User: Which surface of the target, an acyl-CoA thioester hydrolase from Betaproteobacteria, does this nanobody cover? Both chains are numbered sequentially, without an antibody numbering scheme.

Target: MPSVFTWNVRVYYEDTDAGGIVYHANYLKFFERARTEWLRATGIDHQALKQLHDAALVVKSISTDYHAPAKLDDTLKLTLSIEKLGRASIVFLQQAWCGDTLLNTARVKIGCVDAALRPRALPDALSNSLAASTRAN

Starting nanobody: EVQLVESGGGVVQPGGSLRLSCAASGSFSNVVSMAWYRQAPGKQRELVALILSDGTTDSADSVKGRFTISRVNAKDTVYLQMNSLRPEDTALYYCYMGVKREGSINDYWGQGTLVTVSS

The predicted pose of the binder on its target:
């Protein structure tokens, strides 16, 4: 079964527009928080990547579909799974839910780069950990 | 509250060995990572080595081949075997454990154990 990471956020007043619903760009920020917490949960956070390997993860592209709105005080369940794992890249499938209602679907392509921003392979410790979590069994 | 307690620090000659150990004073339910950091006087704290719950290890280039991190799977205990010690390894060594609680990762730090490498 595929591994799905979850992270909950509450919609605060600052996240909404004048009509009281979440401004569309703020979903990108919610998804970034989920990716950061996902990385920490692997045990190999952004600082470890930099210090041990001089490596960083950068967003290459994002596509999103907006299905339904969220409102002030809603609790959103953010889901994250790996759709594709490459040698130097990761494609995440990220969704935002309020209860059983799907609000937003995003595909986020991440690239691994060195200090000169040149593509590089994911460090072995990270890629091996991720390969184990994506294995169908 | 659970605390991390390091031991095994001391004074050693260059080329010598030390084994650091760190144990939690109780038990954690979900440790995702354990690590050793060090801080030399006047320097920023740096990551030395880490070990994940699945046994995967990683370490800084400066210590590869000389330092080995290991853990006891049945206990919240982590070790750092330090061989071929050099004066530049002199630092305060900190134990770290990352623990998943209530959906987030909580950081736990020891108070540190001093390693001095002097000729």
């Amino acid at each position: 079964m595929p591994s799905v990471f979850t992270w909950n956020v509450r919609v605060y007043y600052e996240d909404t527009d004048a009509g009281g619903i979440v401004y569309h760009a703020n979903y990108l920020k919610f998804f970034e928080r989920a990716r950061t917490e996902w990385l920490r949960a692997t045990g190999i956070d952004h600082q470890a990547l930099k210090q041990l390997h001089d490596a960083a993860l950068v967003v290459k592209s994002i596509s999103t579909d907006y299905h339904a709105p969220a409102k002030l005080d809603d609790t959103l369940k953010l889901t994250l799974s790996i759709e594709k794992l490459g040698r130097a890249s990761i494609v995440f499938l990220q969704q935002a839910w309020c209860g059983d209602t799907l609000l937003n679907t995003a595909r986020v392509k991440i690239g691994c780069v060195d200090a000169a921003l040149r593509p590089r392979a994911l460090p072995d410790a990270l890629s091996n950990s991720l390969a184990a979590s994506t294995r169908a069994n | 509250e659970v605390q991390l307690v390091e031991s095994g620090g001391g004074v050693v000659q260059p080329g010598g060995s030390l084994r650091l150990s760190c144990a939690a004073s109780g038990s954690f339910s979900n440790v995702v990572s354990m690590a050793w950091y060090r801080q030399a006087p006047g320097k920023q704290r740096e990551l030395v080595a880490l070990i994940l719950s699945d046994g995967t290890t990683d370490s800084a280039d400066s210590v590869k081949g000389r330092f080995t991190i290991s853990r006891v799977n049945a206990k919240d205990t982590v070790y750092l075997q330090m061989n071929s010690l050099r004066p530049e390894d002199t630092a305060l060594y900190y134990c770290y454990m990352g623990v998943k609680r209530e959906g987030s990762i909580n950081d736990y730090w020891g108070q540190g154990t001093l390693v001095t490498v002097s000729s």

Reply: It covers two helices and the loop between them, from target R40 to H53, and reaches W7 on a strand and A125 on another helix. CDR3 lies by W7, R40 and A41, while CDR1 meets G43 in the loop. CDR2 and framework residue L47 share the rest. The structures and binding outcomes here all come from computation, with nothing measured.

User: The first mutant has two CDR3 mutations, G to R at position 98 and S to R at position 104. G98 has no steady contact, and S104 rests against target W7. What happens?

Reply: The pair brings a large predicted gain and becomes the current lead. R98 forms a salt bridge with target D45, hydrogen bonds to the backbone of R40 and I44, and packs against R40 and D45, despite the like charge on R40. Binder S33 also gains a hydrogen bond to the target G43 backbone. R104 has no steady contact, so R98 is the likelier contributor, though neither mutation is tested alone.

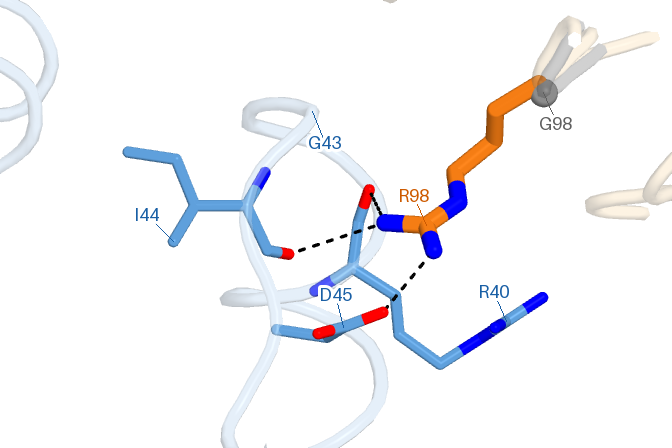
G to R at position 98 beside target R40, G43, I44 and D45, with the old side chain gray, the new one orange and target residues blue. Only one of the repeated predictions is pictured each time, with dashes for its possible hydrogen bonds; only those that persist from model to model count as bonds in the text.

User: What about G to N at position 103 in CDR3? The glycine only grazes target W7.

Reply: Predicted affinity increases, and the mutation is carried forward. N103 packs against target W7 and N8 and hydrogen bonds to the N8 backbone. Binder V32 and K100 also settle against target A41, and I105 against W7. The amide probably anchors CDR3 to the strand.

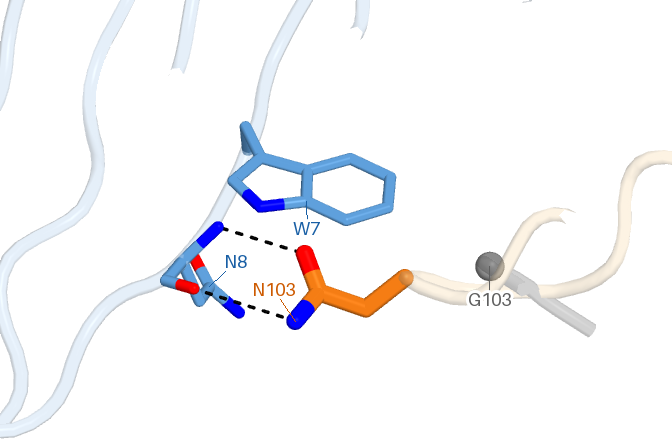
G to N at position 103, with target W7 and N8.

User: Next come N to G at position 103 and R to K at position 104. N103 holds target W7 and N8, while R104 now just brushes W7.

Reply: This mutant is expected to be a weaker binder, so the lead stands. G103 hardly reaches W7, K104 has no steady contact, and the neighboring contacts that arrived with N103 disappear. That mirrors the previous result and points to the missing asparagine, although a share for K104 cannot be excluded.

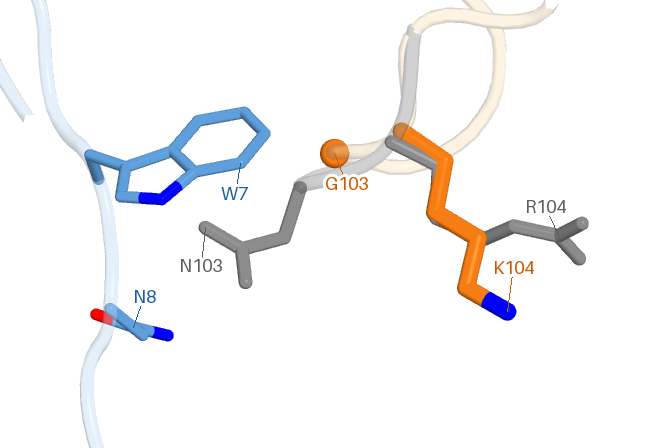
N to G at position 103 and R to K at position 104, with target W7 and N8.

User: And K to A at position 100? This CDR3 lysine lies against target F5 and A41.

Reply: The result is a predicted gain, making this the current lead. A100 has no steady contact, while binder I105 picks up target E37 and loses its backbone hydrogen bond to R40. The contacts do not readily explain the improvement. Perhaps a long, charged side chain is costly beside two nonpolar residues.

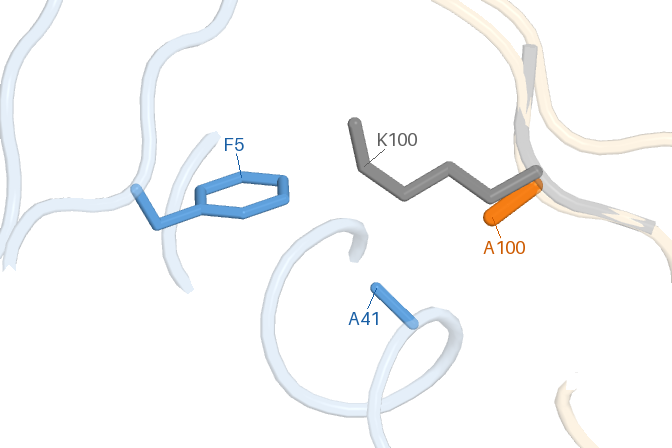
K to A at position 100, with target F5 and A41.

User: D107 in CDR3 forms a salt bridge with target R40. What does D to K at position 107 do?

Reply: Predicted affinity decreases sharply, and D107 stays. The lysine puts a positive charge beside R40, likely replacing attraction with repulsion. Binder V32 and S33 also lose their hold on target G43, and a new hydrogen bond from binder D54 to target S129 does not compensate.

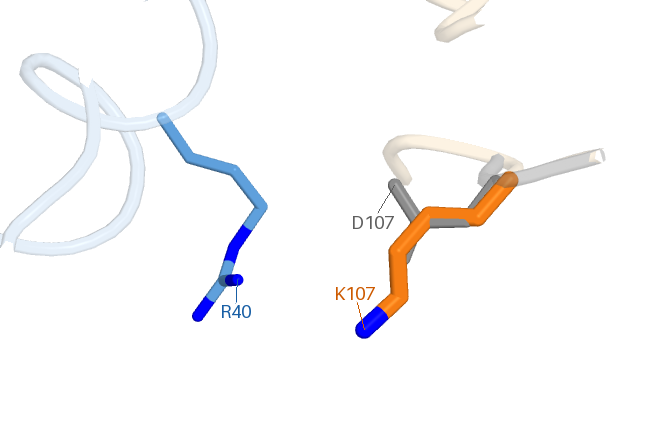
D to K at position 107, with target R40.

User: Consider F to Y at position 28 in CDR1, with R to E at position 101 in CDR3. Neither original residue has a steady target contact.

Reply: Predicted affinity is essentially unchanged, and neither mutation is kept. The new residues also lack steady contacts, though binder I105 regains its backbone hydrogen bond to target R40. Even a charge reversal seems tolerable this far from the target.

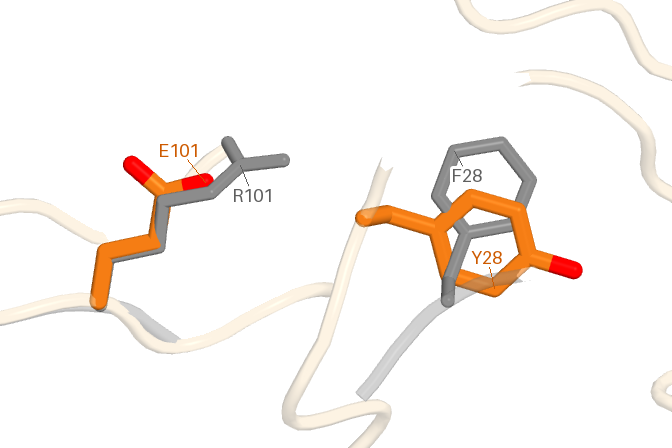
F to Y at position 28 and R to E at position 101, with no target residue close enough to draw.

User: How does L to E at position 52 fare? This CDR2 leucine packs against target G43 and I44.

Reply: It causes a large predicted loss, so the leucine remains. E52 makes only glancing contact with target T42, G43 and A125. Binder V32 also slips off target G43, and D58 off A125. A carboxylate probably pays to shed water here without finding a positive partner.

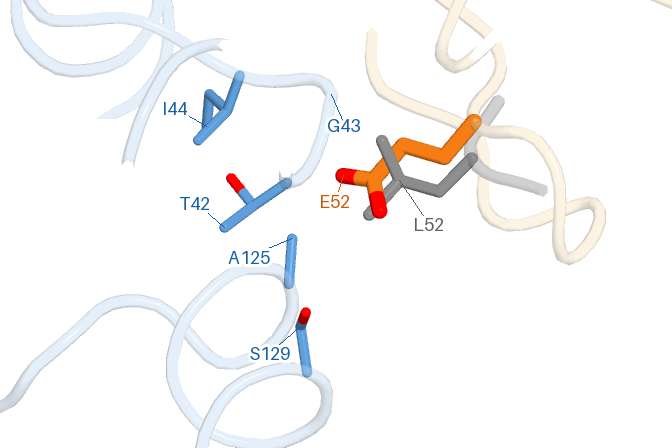
L to E at position 52, with target T42, G43, I44, A125 and S129.

User: Also in CDR2, S59 lightly touches the target's own L52. What about S to R at position 59?

Reply: There is no appreciable predicted change, and the lead is retained. The arginine touches target L52 just as lightly, suggesting an edge position with room for a larger side chain but little to gain.

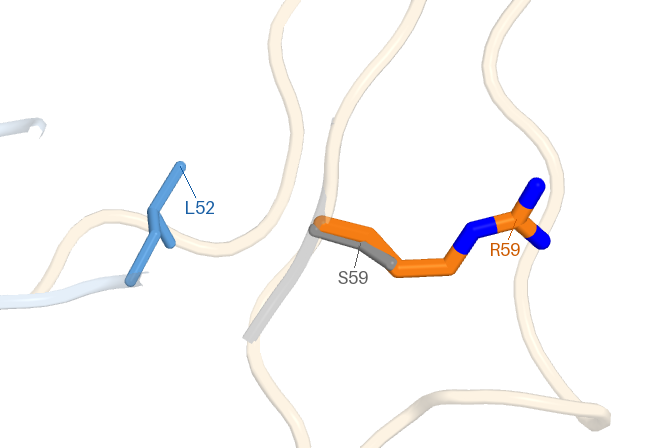
S to R at position 59, with target L52.

User: Another mutant combines D to S at position 58 with R to F at position 98. D58 in CDR2 packs against target L52, H53 and A125 and hydrogen bonds to H53. R98 binds target D45 and the backbone of R40 and I44.

Reply: This one is expected to be a much weaker binder and is set aside. The prediction cannot place it reliably on the target, so its contacts are unknown. Serine lacks aspartate's charge and reach, and phenylalanine cannot supply arginine's salt bridge or side-chain hydrogen bonds. Either mutation, or both, could be responsible.

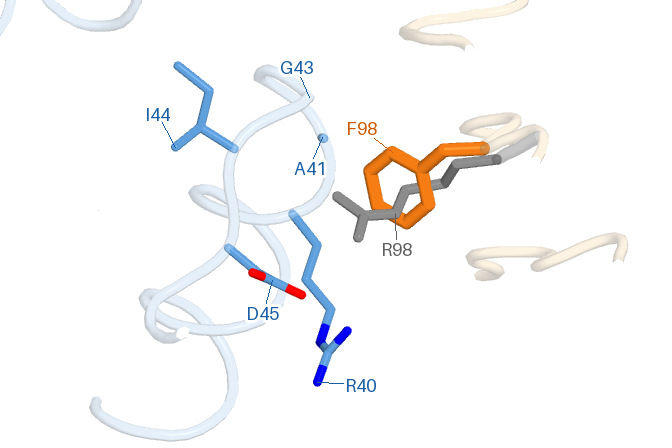
R to F at position 98, with target R40, A41, G43, I44 and D45.

User: What follows from D to E at position 107, where the aspartate pairs with target R40?

Reply: Predicted affinity holds about level, and the lead keeps D107. Glutamate preserves the salt bridge, although binder R98 loses its packing against R40 and I105 loses target E37. Taken with the lysine mutant, this suggests that negative charge matters more than exact length.

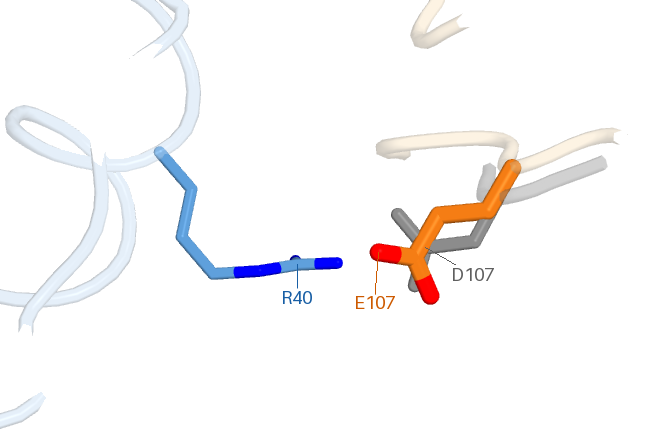
D to E at position 107, with target R40.

User: And N to V at position 103? The asparagine lies against target W7 and N8, hydrogen bonding to the N8 backbone.

Reply: That is a predicted loss, so N103 stays. Valine only skims target T6 and W7. Its branched, nonpolar side chain cannot make the hydrogen bond, which probably loosens the hold on the strand.

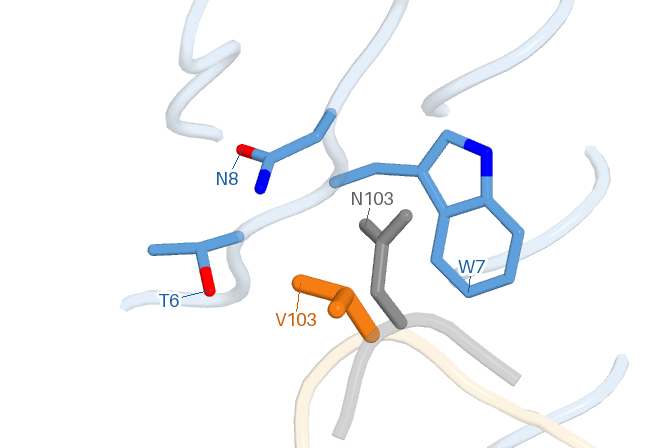
N to V at position 103, with target T6, W7 and N8.

User: What about L to D at position 52, replacing the leucine that covers target G43 and I44?

Reply: Predicted affinity decreases steeply, leaving the lead as it is. D52 scarcely touches target T42. Binder V32 loses target A41 and G43, and T56 loses A125, although I105 recovers its hydrogen bond to R40. Both acidic replacements fare poorly, consistent with this spot favoring nonpolar packing.

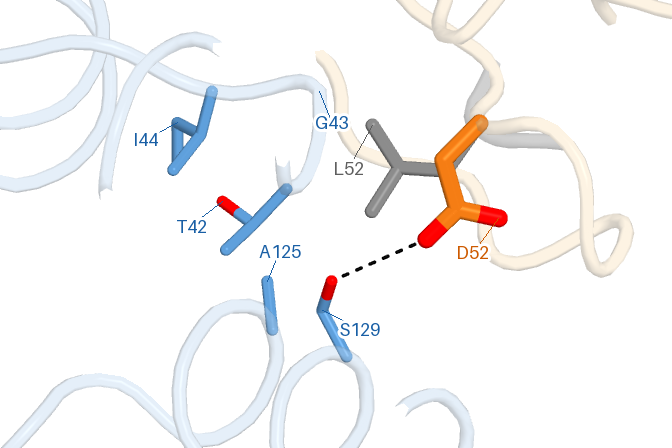
L to D at position 52, with target T42, G43, I44, A125 and S129.

User: A100 has no steady target contact. How does A to H at position 100 compare?

Reply: The mutant is expected to bind about as well as the current lead, which keeps its alanine. Histidine packs against target F5 and A41, as lysine did, so those contacts seem to add little. Since this larger, mostly neutral residue is tolerated, lysine's drawback may be its charge or flexibility rather than bulk.

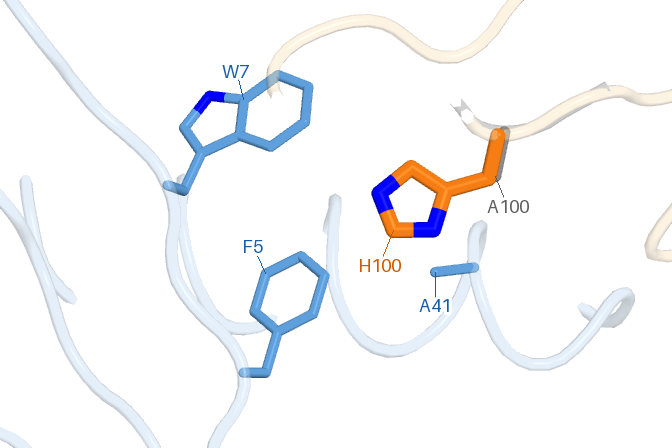
A to H at position 100, with target F5, W7 and A41.

User: In CDR1, V32 sits against target A41 and G43. What does V to M at position 32 do?

Reply: The predicted loss is large, and valine is retained. Methionine keeps A41 but loses G43, and binder I105 leaves target E37. The longer side chain may not fit where the nanobody closely approaches the end of the helix.

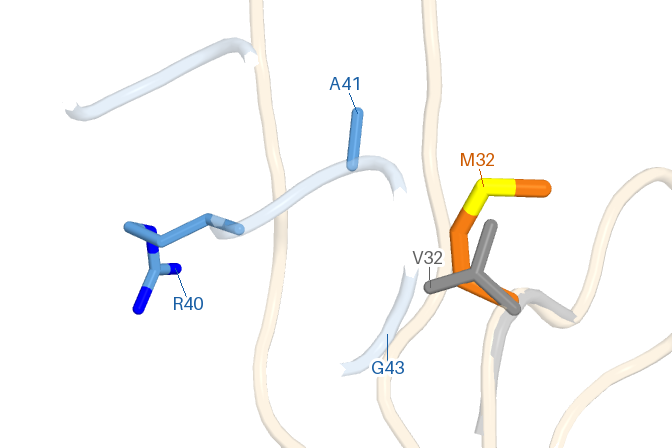
V to M at position 32, with target R40, A41 and G43.

User: Take S to L at position 33 with N to L at position 103. S33 in CDR1 packs against target G43 and hydrogen bonds to its backbone. N103 does likewise with N8 and also touches W7.

Reply: A far weaker binder is expected, and neither mutation is kept. L33 still touches G43, L103 has only faint contact with W7 and N8, and both hydrogen bonds are gone. Binder V32 loses target A41, while R98 loses its hydrogen bond to I44 and its packing against D45. Removing polar anchors is a plausible cause, but the two mutations' effects cannot be separated.

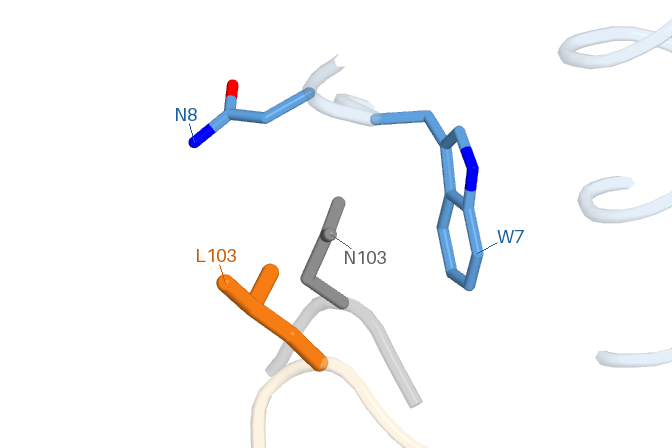
N to L at position 103, with target W7 and N8.

User: Which design is best overall?

Reply: It is the one with G to R at position 98, K to A at position 100, G to N at position 103 and S to R at position 104. It shows a large predicted gain over the start, with a confidently modelled interface.

Final nanobody: EVQLVESGGGVVQPGGSLRLSCAASGSFSNVVSMAWYRQAPGKQRELVALILSDGTTDSADSVKGRFTISRVNAKDTVYLQMNSLRPEDTALYYCYMRVARENRINDYWGQGTLVTVSS

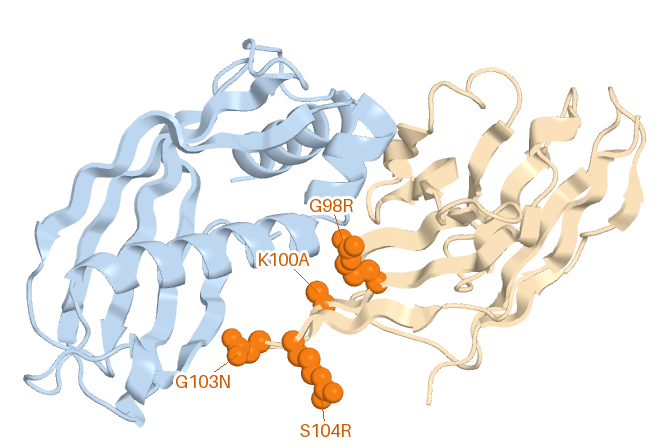
The whole final complex, with the target pale blue, the binder pale orange and the side chains that differ from the start as orange spheres.

User: What does this target want from a binder?

Reply: The predictions favor an acidic residue, D or E, at binder position 107 facing target R40, and an asparagine at 103 bonding to the N8 backbone. They also favor compact valine at 32 and nonpolar leucine at 52 around target G43.

Arginine at 98, reaching target D45 and the nearby backbone, appears important, as do the hydrogen-bonding S33 and D58, but each is changed only alongside another mutation. Binder L47, L50, T56 and I105 supply further packing and are never varied.

The modelled results argue against lysine at 107 or 100, acidic residues at 52, methionine at 32, and glycine or nonpolar replacements at 103. Positions 28, 59 and 101 appear to tolerate the changes tried, with little to gain from them.